# Tuning an antibody against a BIG2 domain-containing protein

The target is a BIG2 domain-containing protein from Providencia.

Target sequence: MPVSELTIDKPIATGVVGEVILLNLTLTPANASNQNATWKSSDTAKATVNTAGKVTLKAAGKVTITATVDDVTVNSVITINEKANNG

Starting antibody Fv, numbered sequentially along each chain: VH: EVQLVQSGAEVKKPGSSVKVSCKASGYTFTNSSMHWVRQAPGQGLEWIGEIITAKGIINYNQKFKDRATLTVDKSTSTAYMELSSLRSEDTAVYYCARNDLLRPGPNYFDIWGQGTLVTVSS VL: DIQMTQSPSSVSASVGDRVTITCKASQGIDDQLAWYQQKPGKSPKLLIYAAGNLYSGVPSRFSDSGSGTDFTLTISSLQPEDFATYFCQQTDTAPLTFGGGTKVEIK

Backbone model:
């Protein structure tokens, strides 16, 4: 049974350099024969993503994280801010 | 203390299956992914796959996807790896290892189980 | 799959020596590399992650360098407890893959 629908919990997110954003997927059907997600960052200098959807924020800017299962694709657009100075 | 405690050594015949358990303690089980890695005697490390413990989503090494089954029991904070259709080349020490999903960084494994020797012989 | 080529396969060195171990990825992995130490009969222990981040409790004589495809682990002054096999791991892309290991032996 291939995946027919894929959703992501944070299609838009904001974070700060040095933080982690965890992107959770929901697969339809939940018992699909392939659950392997392929993750991609549009700019690895700004953010990287691991195999579980853990996004590490490295530099300020805007980045798109893409997850794909069985040719079904979802995105998260993340805005990354610099750490605030407490002066 | 954070630890992963695995089930004991197993001796199996070719064609059979093995199920190895990995019980986590000292941390929140659902804030992690559990990885399985094996090491044949005198050899290097080979990644089998991971399970995202909160959601049960599995990412297999394609080499194992038809024979490996990863599961979790959240109520006991225990991960399981089952490998079917065993062959002599599956003889290895099998490790569970965690990645903390709340800490920055890639798939590094800061806590490993003690290993489970699985011997497949006729 | 990303192949991780580790060299040398073994090294004999004396206490106090500087030991350098190299790891080469078959494609660029940015800083997505980890180093592990494994003693006989034991599970691996994390030394360094995300190229340059020393794991808590690891002695400062361990360091690494590199990015992209070429990485090194350095033990600045080898101690008797450093007898072990060392592995690199690419942490960038599934399947996660490891180098073949480098066995460090005392002369």
């Amino acid at each position: 049974m291939p995946v027919s629908e894929l959703t992501i919990d944070k299609p838009i997110a904001t974070g700060v350099v040095g933080e982690v954003i965890l992107l959770n997927l929901t697969l339809t059907p939940a018992n699909a024969s392939n659950q392997n997600a392929t993750w991609k960052s549009s700019d690895t200098a700004k953010a990287t993503v691991n195999t579980a959807g853990k996004v590490t924020l490295k530099a300020a800017g805007k980045v798109t994280i893409t997850a794909t299962v069985d040719d079904v694709t979802v995105n998260s657009v993340i805005t990354i801010n610099e750490k605030a100075n407490n002066g | 203390e954070v630890q992963l405690v695995q089930s004991g050594a197993e001796v199996k015949k070719p064609g059979s299956s093995v199920k190895v358990s990995c019980k986590a303690s000292g941390y929140t089980f659902t804030n992690s992914s559990m990885h399985w890695v094996r090491q044949a005697p005198g050899q290097g490390l080979e990644w089998i796959g991971e399970i995202i413990t909160a959601k049960g989503i599995i990412n297999y090494n394609q080499k194992f996807k038809d024979r490996a089954t990863l599961t979790v029991d959240k109520s006991t904070s225990t991960a399981y790896m089952e490998l079917s259709s065993l062959r002599s080349e599956d003889t290895a020490v099998y490790y569970c290892a965690r990645n903390d999903l709340l800490r920055p960084g890639p798939n590094y494994f800061d806590i490993w189980g003690q290993g489970t020797l699985v011997t497949v012989s006729s | 799959d990303i192949q991780m080529t580790q060299s040398p396969s073994s090294v004999s060195a004396s206490v106090g020596d500087r030991v350098t171990i190299t790891c080469k990825a078959s494609q660029g992995i940015d800083d997505q590399l980890a180093w592990y130490q494994q003693k006989p009969g034991k599970s691996p222990k994390l030394l360094i992650y995300a190229a340059g981040n020393l794991y808590s409790g690891v002695p400062s004589r361990f360091s690494d360098s590199g990015s992209g495809t070429d990485f090194t682990l350095t033990i600045s002054s080898l101690q008797p407890e450093d007898f072990a096999t060392y592995f690199c791991q690419q942490t960038d892309t599934a399947p996660l893959t490891f180098g073949g290991g480098t066995k460090v032996e005392i002369k």

Every structure and outcome here reflects a computed view of the interface, not a laboratory measurement.

## 1. Heavy L101I

Is heavy L101I a predicted upgrade on the starting design, our template?

Result: No, a large downgrade. Heavy Leu101 in CDR-H3 rests against target Leu22, Ala52 and Lys54, whereas the variant cannot be placed reliably on the target. Isoleucine is similarly hydrophobic but branches closer to the backbone, so shape probably matters here.

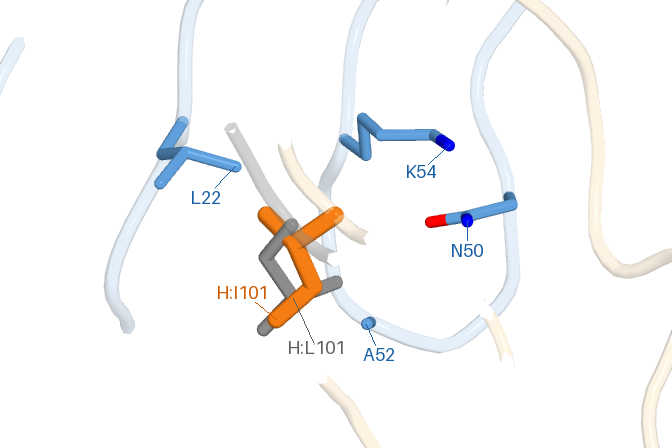
Heavy L101I, with the old side chain in gray, the new one in orange, and target Leu22, Asn50, Ala52 and Lys54 in blue. Here and below, any dashes link polar atoms that lie close in one sampled model; the description keeps to bonds found in a majority of the models.

## 2. Heavy N59T

Relative to the template, would heavy N59T be expected to raise or lower binding?

Result: Lower it sharply, most likely. Heavy Asn59 in CDR-H2 only grazes target Asn36, Ala37 and Thr51, yet threonine leaves the docking uncertain. Such faint contacts do not explain so large a loss.

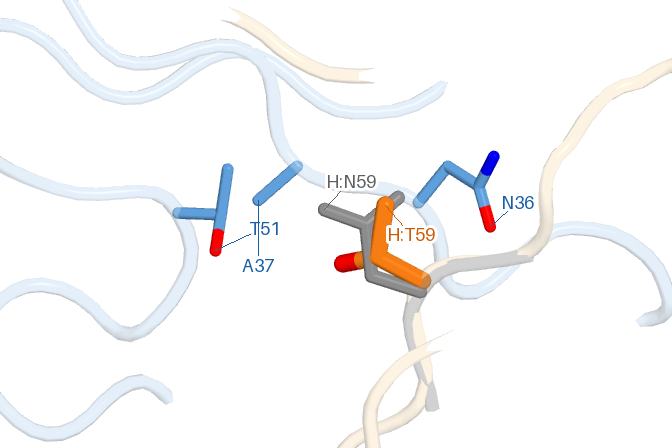
Heavy N59T, laid onto the template's pose beside target Asn36, Ala37 and Thr51.

## 3. Heavy P106R

Where does the heavy P106R variant stand relative to the template in predicted binding?

Result: Far behind. Heavy Pro106 in CDR-H3 brushes target Asn50 and Lys54, and with arginine no dependable complex emerges. A long, positive side chain may be unwelcome so near the target's lysine.

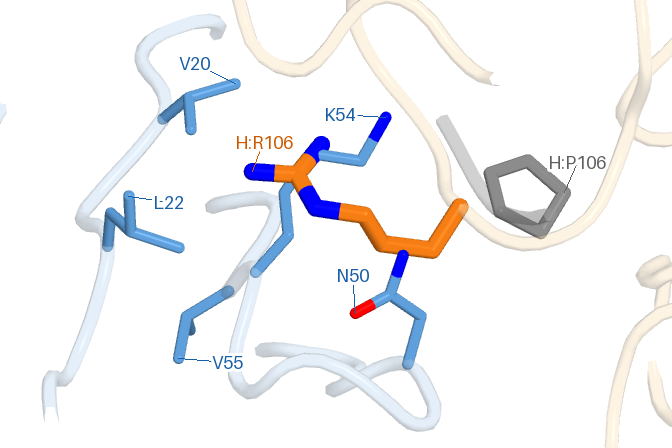
Heavy P106R, laid onto the template's pose with target Val20, Leu22, Asn50 and Lys54.

## 4. Heavy I52N, G105W and P106Q

Are heavy I52N, G105W and P106Q together a predicted upgrade?

Result: No, a large downgrade. In the template, heavy Ile52 leans on target Ala52, the heavy Gly105 backbone hydrogen-bonds to target Lys54 and Thr56, and heavy Pro106 makes only light contact. The variant has no convincing placement. Lost hydrophobic contact or crowding by tryptophan could be responsible, but the changes cannot be separated.

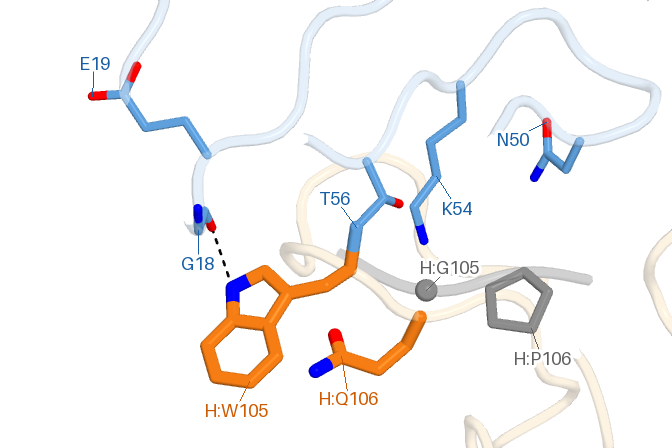
Heavy G105W and P106Q with target Gly18, Glu19, Asn50, Lys54 and Thr56.

## 5. Heavy G105P

Would heavy G105P be expected to raise or lower binding?

Result: Lower it, most likely. Proline keeps the backbone hydrogen bond to target Lys54 but not the one to Thr56. Bonds from heavy Asn99 to target Lys54 and heavy Asn107 to target Thr51 also vanish, although heavy Leu102 now meets target Leu22. Proline is rigid and lacks a backbone NH, which may distort the loop's bonding.

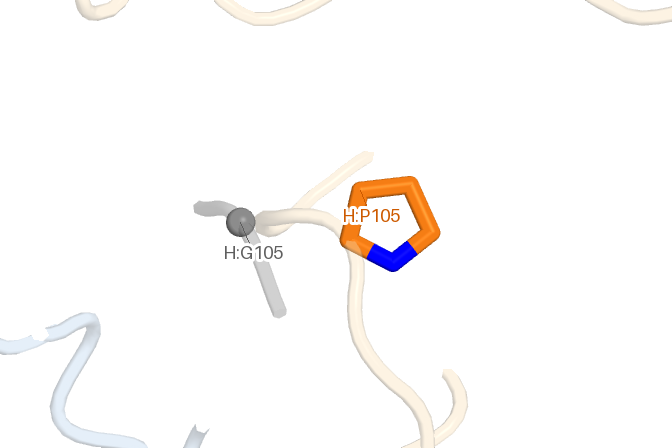
Heavy G105P, with the template laid onto the variant's pose.

## 6. Heavy I52W

Where does heavy I52W stand against the template in predicted binding?

Result: Far behind. Heavy Ile52 in CDR-H2 fits against target Ala52, while the tryptophan variant finds no trustworthy fit. The large indole ring probably needs more room than this spot offers.

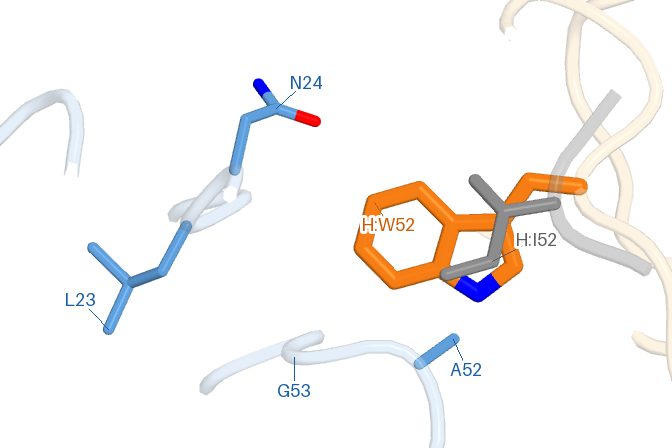
Heavy I52W with target Leu23, Asn24, Ala52 and Gly53.

## 7. Heavy E50L

Is heavy E50L a predicted upgrade?

Result: No, a steep downgrade. Heavy Glu50 in CDR-H2 hydrogen-bonds to target Thr51, and with leucine the arrangement of the complex becomes uncertain. A leucine side chain cannot make that bond, suggesting that the threonine needs a polar partner.

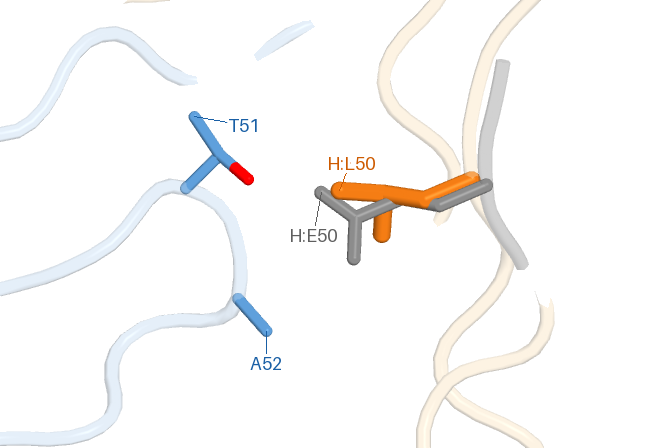
Heavy E50L with target Thr51 and Ala52.

## 8. Heavy I57S and N59Y

Would heavy I57S with N59Y be expected to raise or lower binding?

Result: Lower it greatly, most likely. Heavy Ile57 lies against target Leu25, and heavy Asn59 sits loosely by target Asn36, Ala37 and Thr51. The variant cannot be docked with confidence. Serine removes hydrophobic surface and tyrosine adds bulk, so either could be at fault.

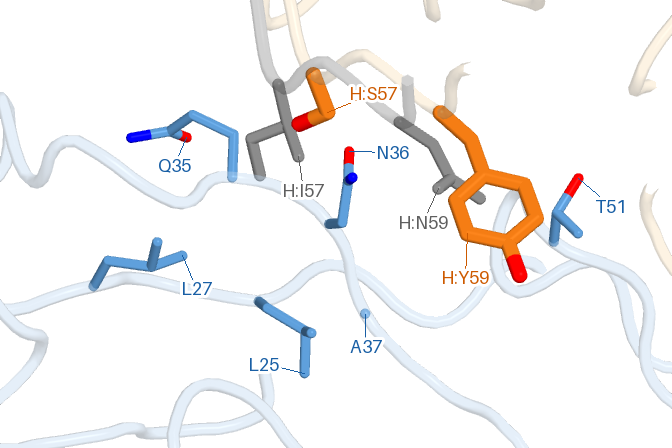
Heavy I57S and N59Y with target Leu25, Leu27, Gln35, Asn36, Ala37 and Thr51.

## 9. Heavy N59V and light D30N

Where does a variant with heavy N59V and light D30N stand in predicted binding?

Result: Far behind the template. Light Asp30 in CDR-L1 hydrogen-bonds to target Thr44, and asparagine could in principle do likewise, but the variant's position is too uncertain to tell. At lightly engaged heavy position 59, valine branches near the backbone as threonine does in variant 2. That makes it a suspect without clearing the light chain change.

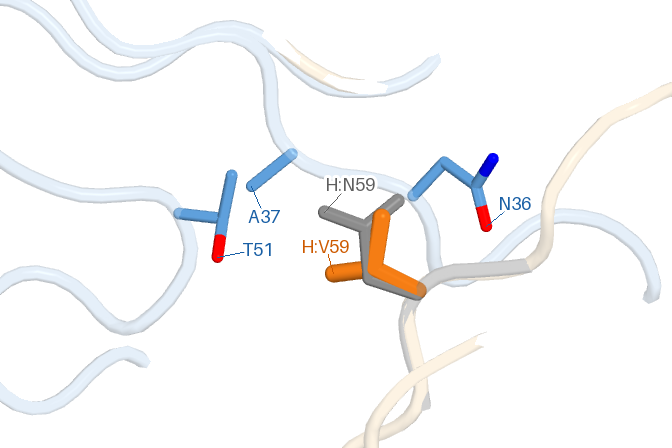
Heavy N59V, laid onto the template's pose beside target Asn36, Ala37 and Thr51.

## 10. Heavy E50I, I52V and P106R

Do heavy E50I, I52V and P106R add up to a predicted upgrade?

Result: No, a large downgrade. The changes remove a hydrogen-bond partner for target Thr51, shorten the side chain against target Ala52, and put a positive charge near target Lys54. No reliable complex results. P106R is already damaging alone, so little can be learned about its companions.

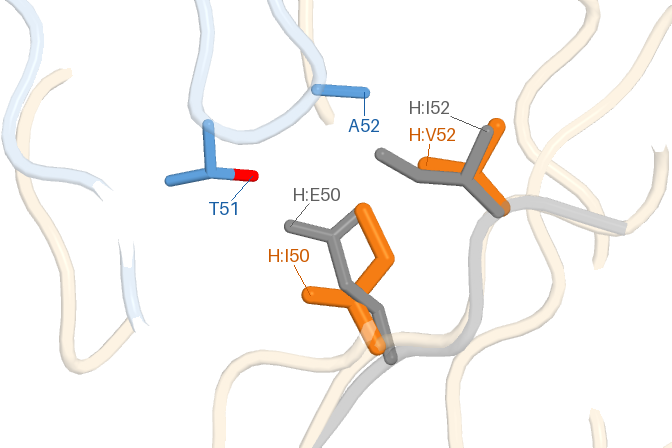
Heavy E50I and I52V, laid onto the template's pose beside target Thr51 and Ala52.

## 11. Heavy I57Q and N107D

Would heavy I57Q with N107D be expected to raise or lower binding?

Result: Raise it, most likely, and this variant becomes the template. Heavy Gln57 preserves isoleucine's contact with target Leu25. In CDR-H3, heavy Asp107 still touches and hydrogen-bonds to target Asn50, but trades asparagine's bond to target Thr51 for a salt bridge with target Lys54.

Hydrogen bonds from heavy Ile58 to target Gln35, and from heavy Asn99 and Asp100 to target Lys54, are lost. The charge pairing may outweigh them, though neither change is tested alone.

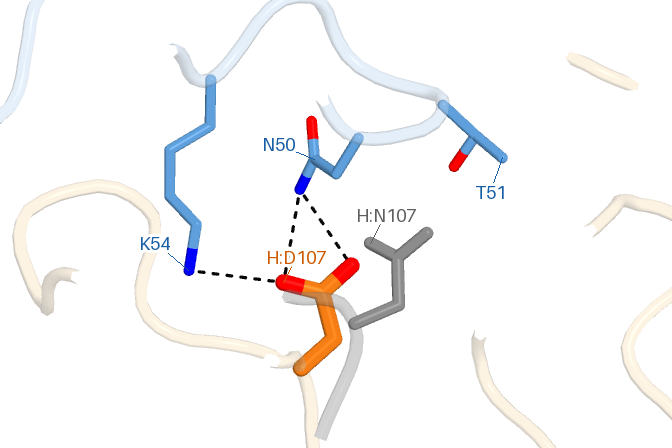
Heavy N107D with target Asn50, Thr51 and Lys54.

## 12. Heavy E50Q, I52L and Q57Y

Where does a variant with heavy E50Q, I52L and Q57Y stand in predicted binding?

Result: About level with the template, which stays. Heavy Gln50 keeps the bond to target Thr51 and nestles against it, while heavy Leu52 still meets target Ala52. Heavy Tyr57 leaves target Leu25 for Thr26 and Leu27, bonding to the latter's backbone.

Heavy Lys55, Ile58 and Asn99 gain hydrogen bonds, but Lys55 leaves target Asn24, and heavy Asn59 loses the bonds it makes in the current template to the backbone of target Ala37 and Thr51. Gains and losses seem to cancel.

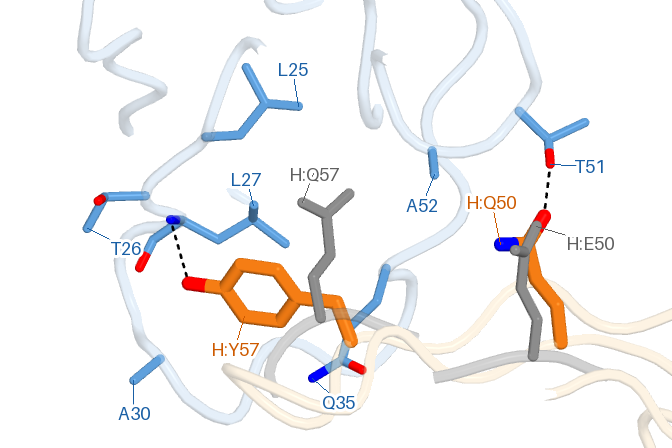
Heavy Q57Y and E50Q with target Leu25, Thr26, Leu27, Thr51 and Ala52.

## 13. Heavy Q57V and R103G

Is heavy Q57V with R103G a predicted upgrade?

Result: No, a large downgrade. Where heavy Gln57 rests on target Leu25, valine only skims it and target Gln35. Heavy Gly103 retains arginine's backbone bond to target Lys54, but heavy Pro104 leaves target Val20 and heavy Asp107 loses its salt bridge.

A backbone bond from heavy Asp100 to target Lys54 and a salt bridge from light Asp31 to target Lys58 do not make up the difference. Valine's shorter reach or a floppier CDR-H3 could be the cause.

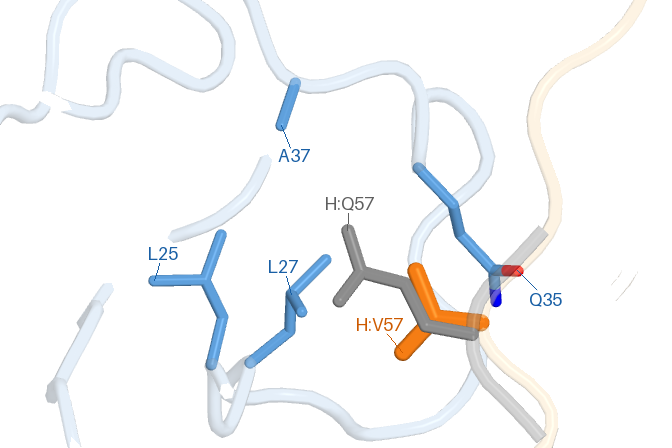
Heavy Q57V with target Leu25, Leu27, Gln35 and Ala37.

## 14. Heavy I58N, heavy L101K and light A94H

Would heavy I58N, heavy L101K and light A94H be expected to raise or lower binding?

Result: Lower it sharply, most likely. Heavy Ile58 just reaches target Gln35 and Asn36, and light Ala94 just reaches target Thr51, whereas heavy Leu101 sits firmly against target Leu22, Ala52 and Lys54. The variant has no credible placement. A new lysine in a greasy patch beside a positive charge is a plausible culprit, though it is not isolated.

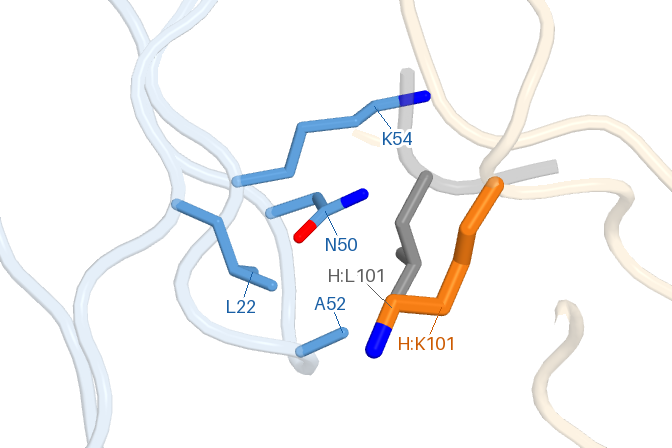
Heavy L101K with target Leu22, Asn50, Ala52 and Lys54.

## 15. Heavy D100N, G105V and D107T

Where does a variant with heavy D100N, G105V and D107T stand in predicted binding?

Result: Far behind the template. These positions surround target Lys54: heavy Asp100 grazes it, Gly105 bonds to it through the backbone, and Asp107 pairs with its charge. The variant's docking is unresolved. Removing negative charge and replacing a compact glycine could both contribute.

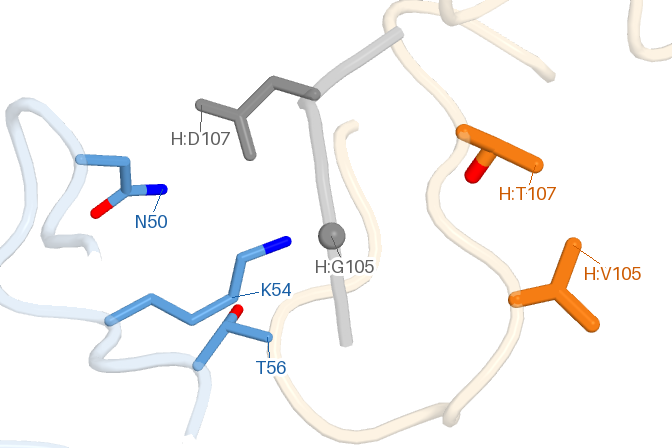
Heavy G105V and D107T, laid onto the template's pose beside target Asn50, Lys54 and Thr56.

## 16. Heavy E50H

Is heavy E50H a predicted upgrade?

Result: Yes, an upgrade, and it joins the template. Histidine keeps glutamate's hydrogen bond to target Thr51 and also presses against that residue. Heavy Asn99 and Asp100 regain bonds to target Lys54, and heavy Asp107 bonds to the backbone of target Thr51. A polar ring seems to supply both bonding and a close fit.

Heavy Gln57 slips off target Leu25, and heavy Asp107 loses its salt bridge with target Lys54, so that bridge appears dispensable.

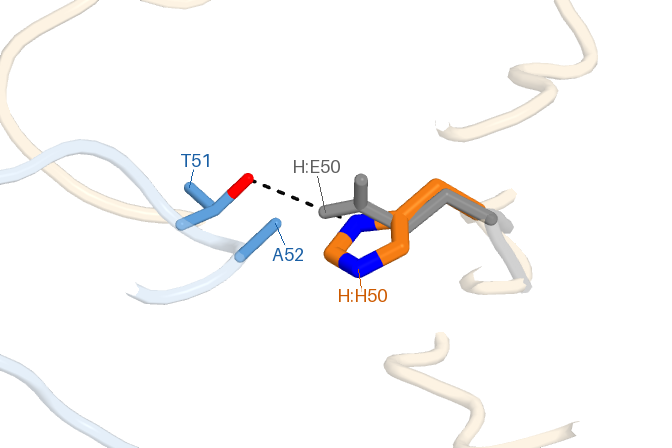
Heavy E50H with target Thr51 and Ala52.

## 17. Heavy D107L

Would heavy D107L be expected to raise or lower binding?

Result: Lower it greatly, most likely. Heavy Asp107 lies against target Asn50 and Thr51 and hydrogen-bonds to both, including the threonine's backbone. With leucine, no dependable complex appears. Its side chain has a similar branched outline but cannot hydrogen-bond, which probably leaves these polar groups unsatisfied.

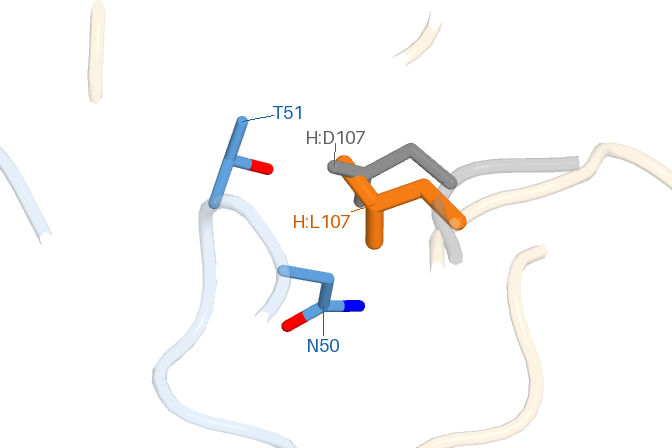
Heavy D107L, laid onto the template's pose beside target Asn50 and Thr51.

## 18. Heavy I58V, L102Y and P106G

Where does a variant with heavy I58V, L102Y and P106G stand in predicted binding?

Result: Ahead of the template, which it replaces. Each position goes from a glancing contact to a firmer one. Heavy Val58 rests on target Gln35 and bonds to it through the backbone. Heavy Tyr102 lies against target Leu22, whereas leucine only brushes target Val20. Heavy Gly106 makes a backbone bond to target Lys54, perhaps because removing proline frees the loop.

Heavy Lys55 and Gln57 also bond to the backbone of target Leu25, and Lys55 to target Thr26. Heavy Lys55 eases away from target Asn24, and heavy Leu101 from target Lys54. No single change can take the credit.

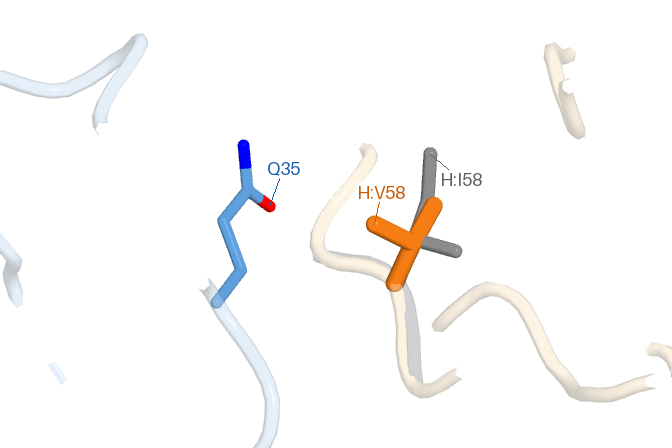
Heavy I58V with target Gln35.

## What this target wants

Variant 18 is the best design overall, with predicted binding far better than the start. It carries heavy E50H, I57Q, I58V, L102Y, P106G and N107D.

Final sequence: VH: EVQLVQSGAEVKKPGSSVKVSCKASGYTFTNSSMHWVRQAPGQGLEWIGHIITAKGQVNYNQKFKDRATLTVDKSTSTAYMELSSLRSEDTAVYYCARNDLYRPGGDYFDIWGQGTLVTVSS VL: DIQMTQSPSSVSASVGDRVTITCKASQGIDDQLAWYQQKPGKSPKLLIYAAGNLYSGVPSRFSDSGSGTDFTLTISSLQPEDFATYFCQQTDTAPLTFGGGTKVEIK

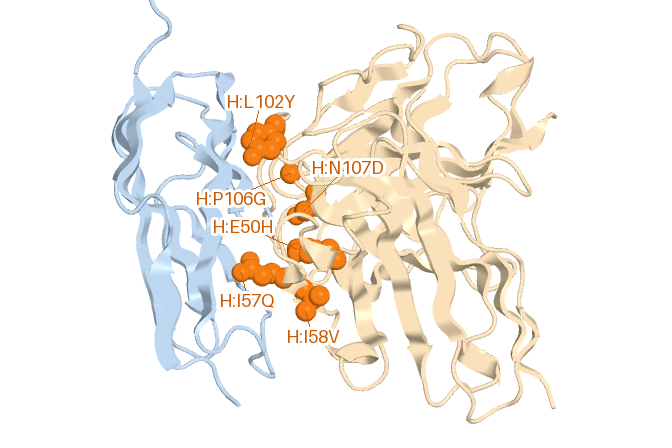
The final complex, with the target in pale blue, the binder in pale orange, and side chains that differ from the start as orange spheres.

The predictions favor a CDR-H3 that surrounds target Lys54 with hydrogen bonds, from heavy Asn99 and the backbones of heavy Asp100, Arg103, Gly105 and Gly106. Glycine is preferred at heavy 105 and appears to suit 106. Beside this polar center, heavy Leu101 and Tyr102 offer hydrophobic surface to target Leu22, and heavy Pro104 covers target Val20.

Around target Asn50 and Thr51, they favor hydrogen-bonding side chains: histidine at heavy 50 and aspartate at heavy 107. A medium aliphatic residue at heavy 52 suits target Ala52. Heavy Lys55 and Gln57 supply long polar side chains that reach the backbone of target Leu25, while heavy Val58, Asn59 and Tyr60 follow target Gln35 to Ala37, with Asn59 best left alone. Acidic light Asp30 and Asp31 meet target Thr44 and Lys58.

On the heavy chain, single changes argue against leucine at 50 or 107, tryptophan at 52, threonine at 59, isoleucine at 101, proline at 105 and arginine at 106. Overall, the predictions favor keeping polar partners for the target's polar groups, matching hydrophobic shapes closely, and adding no positive charge near target Lys54.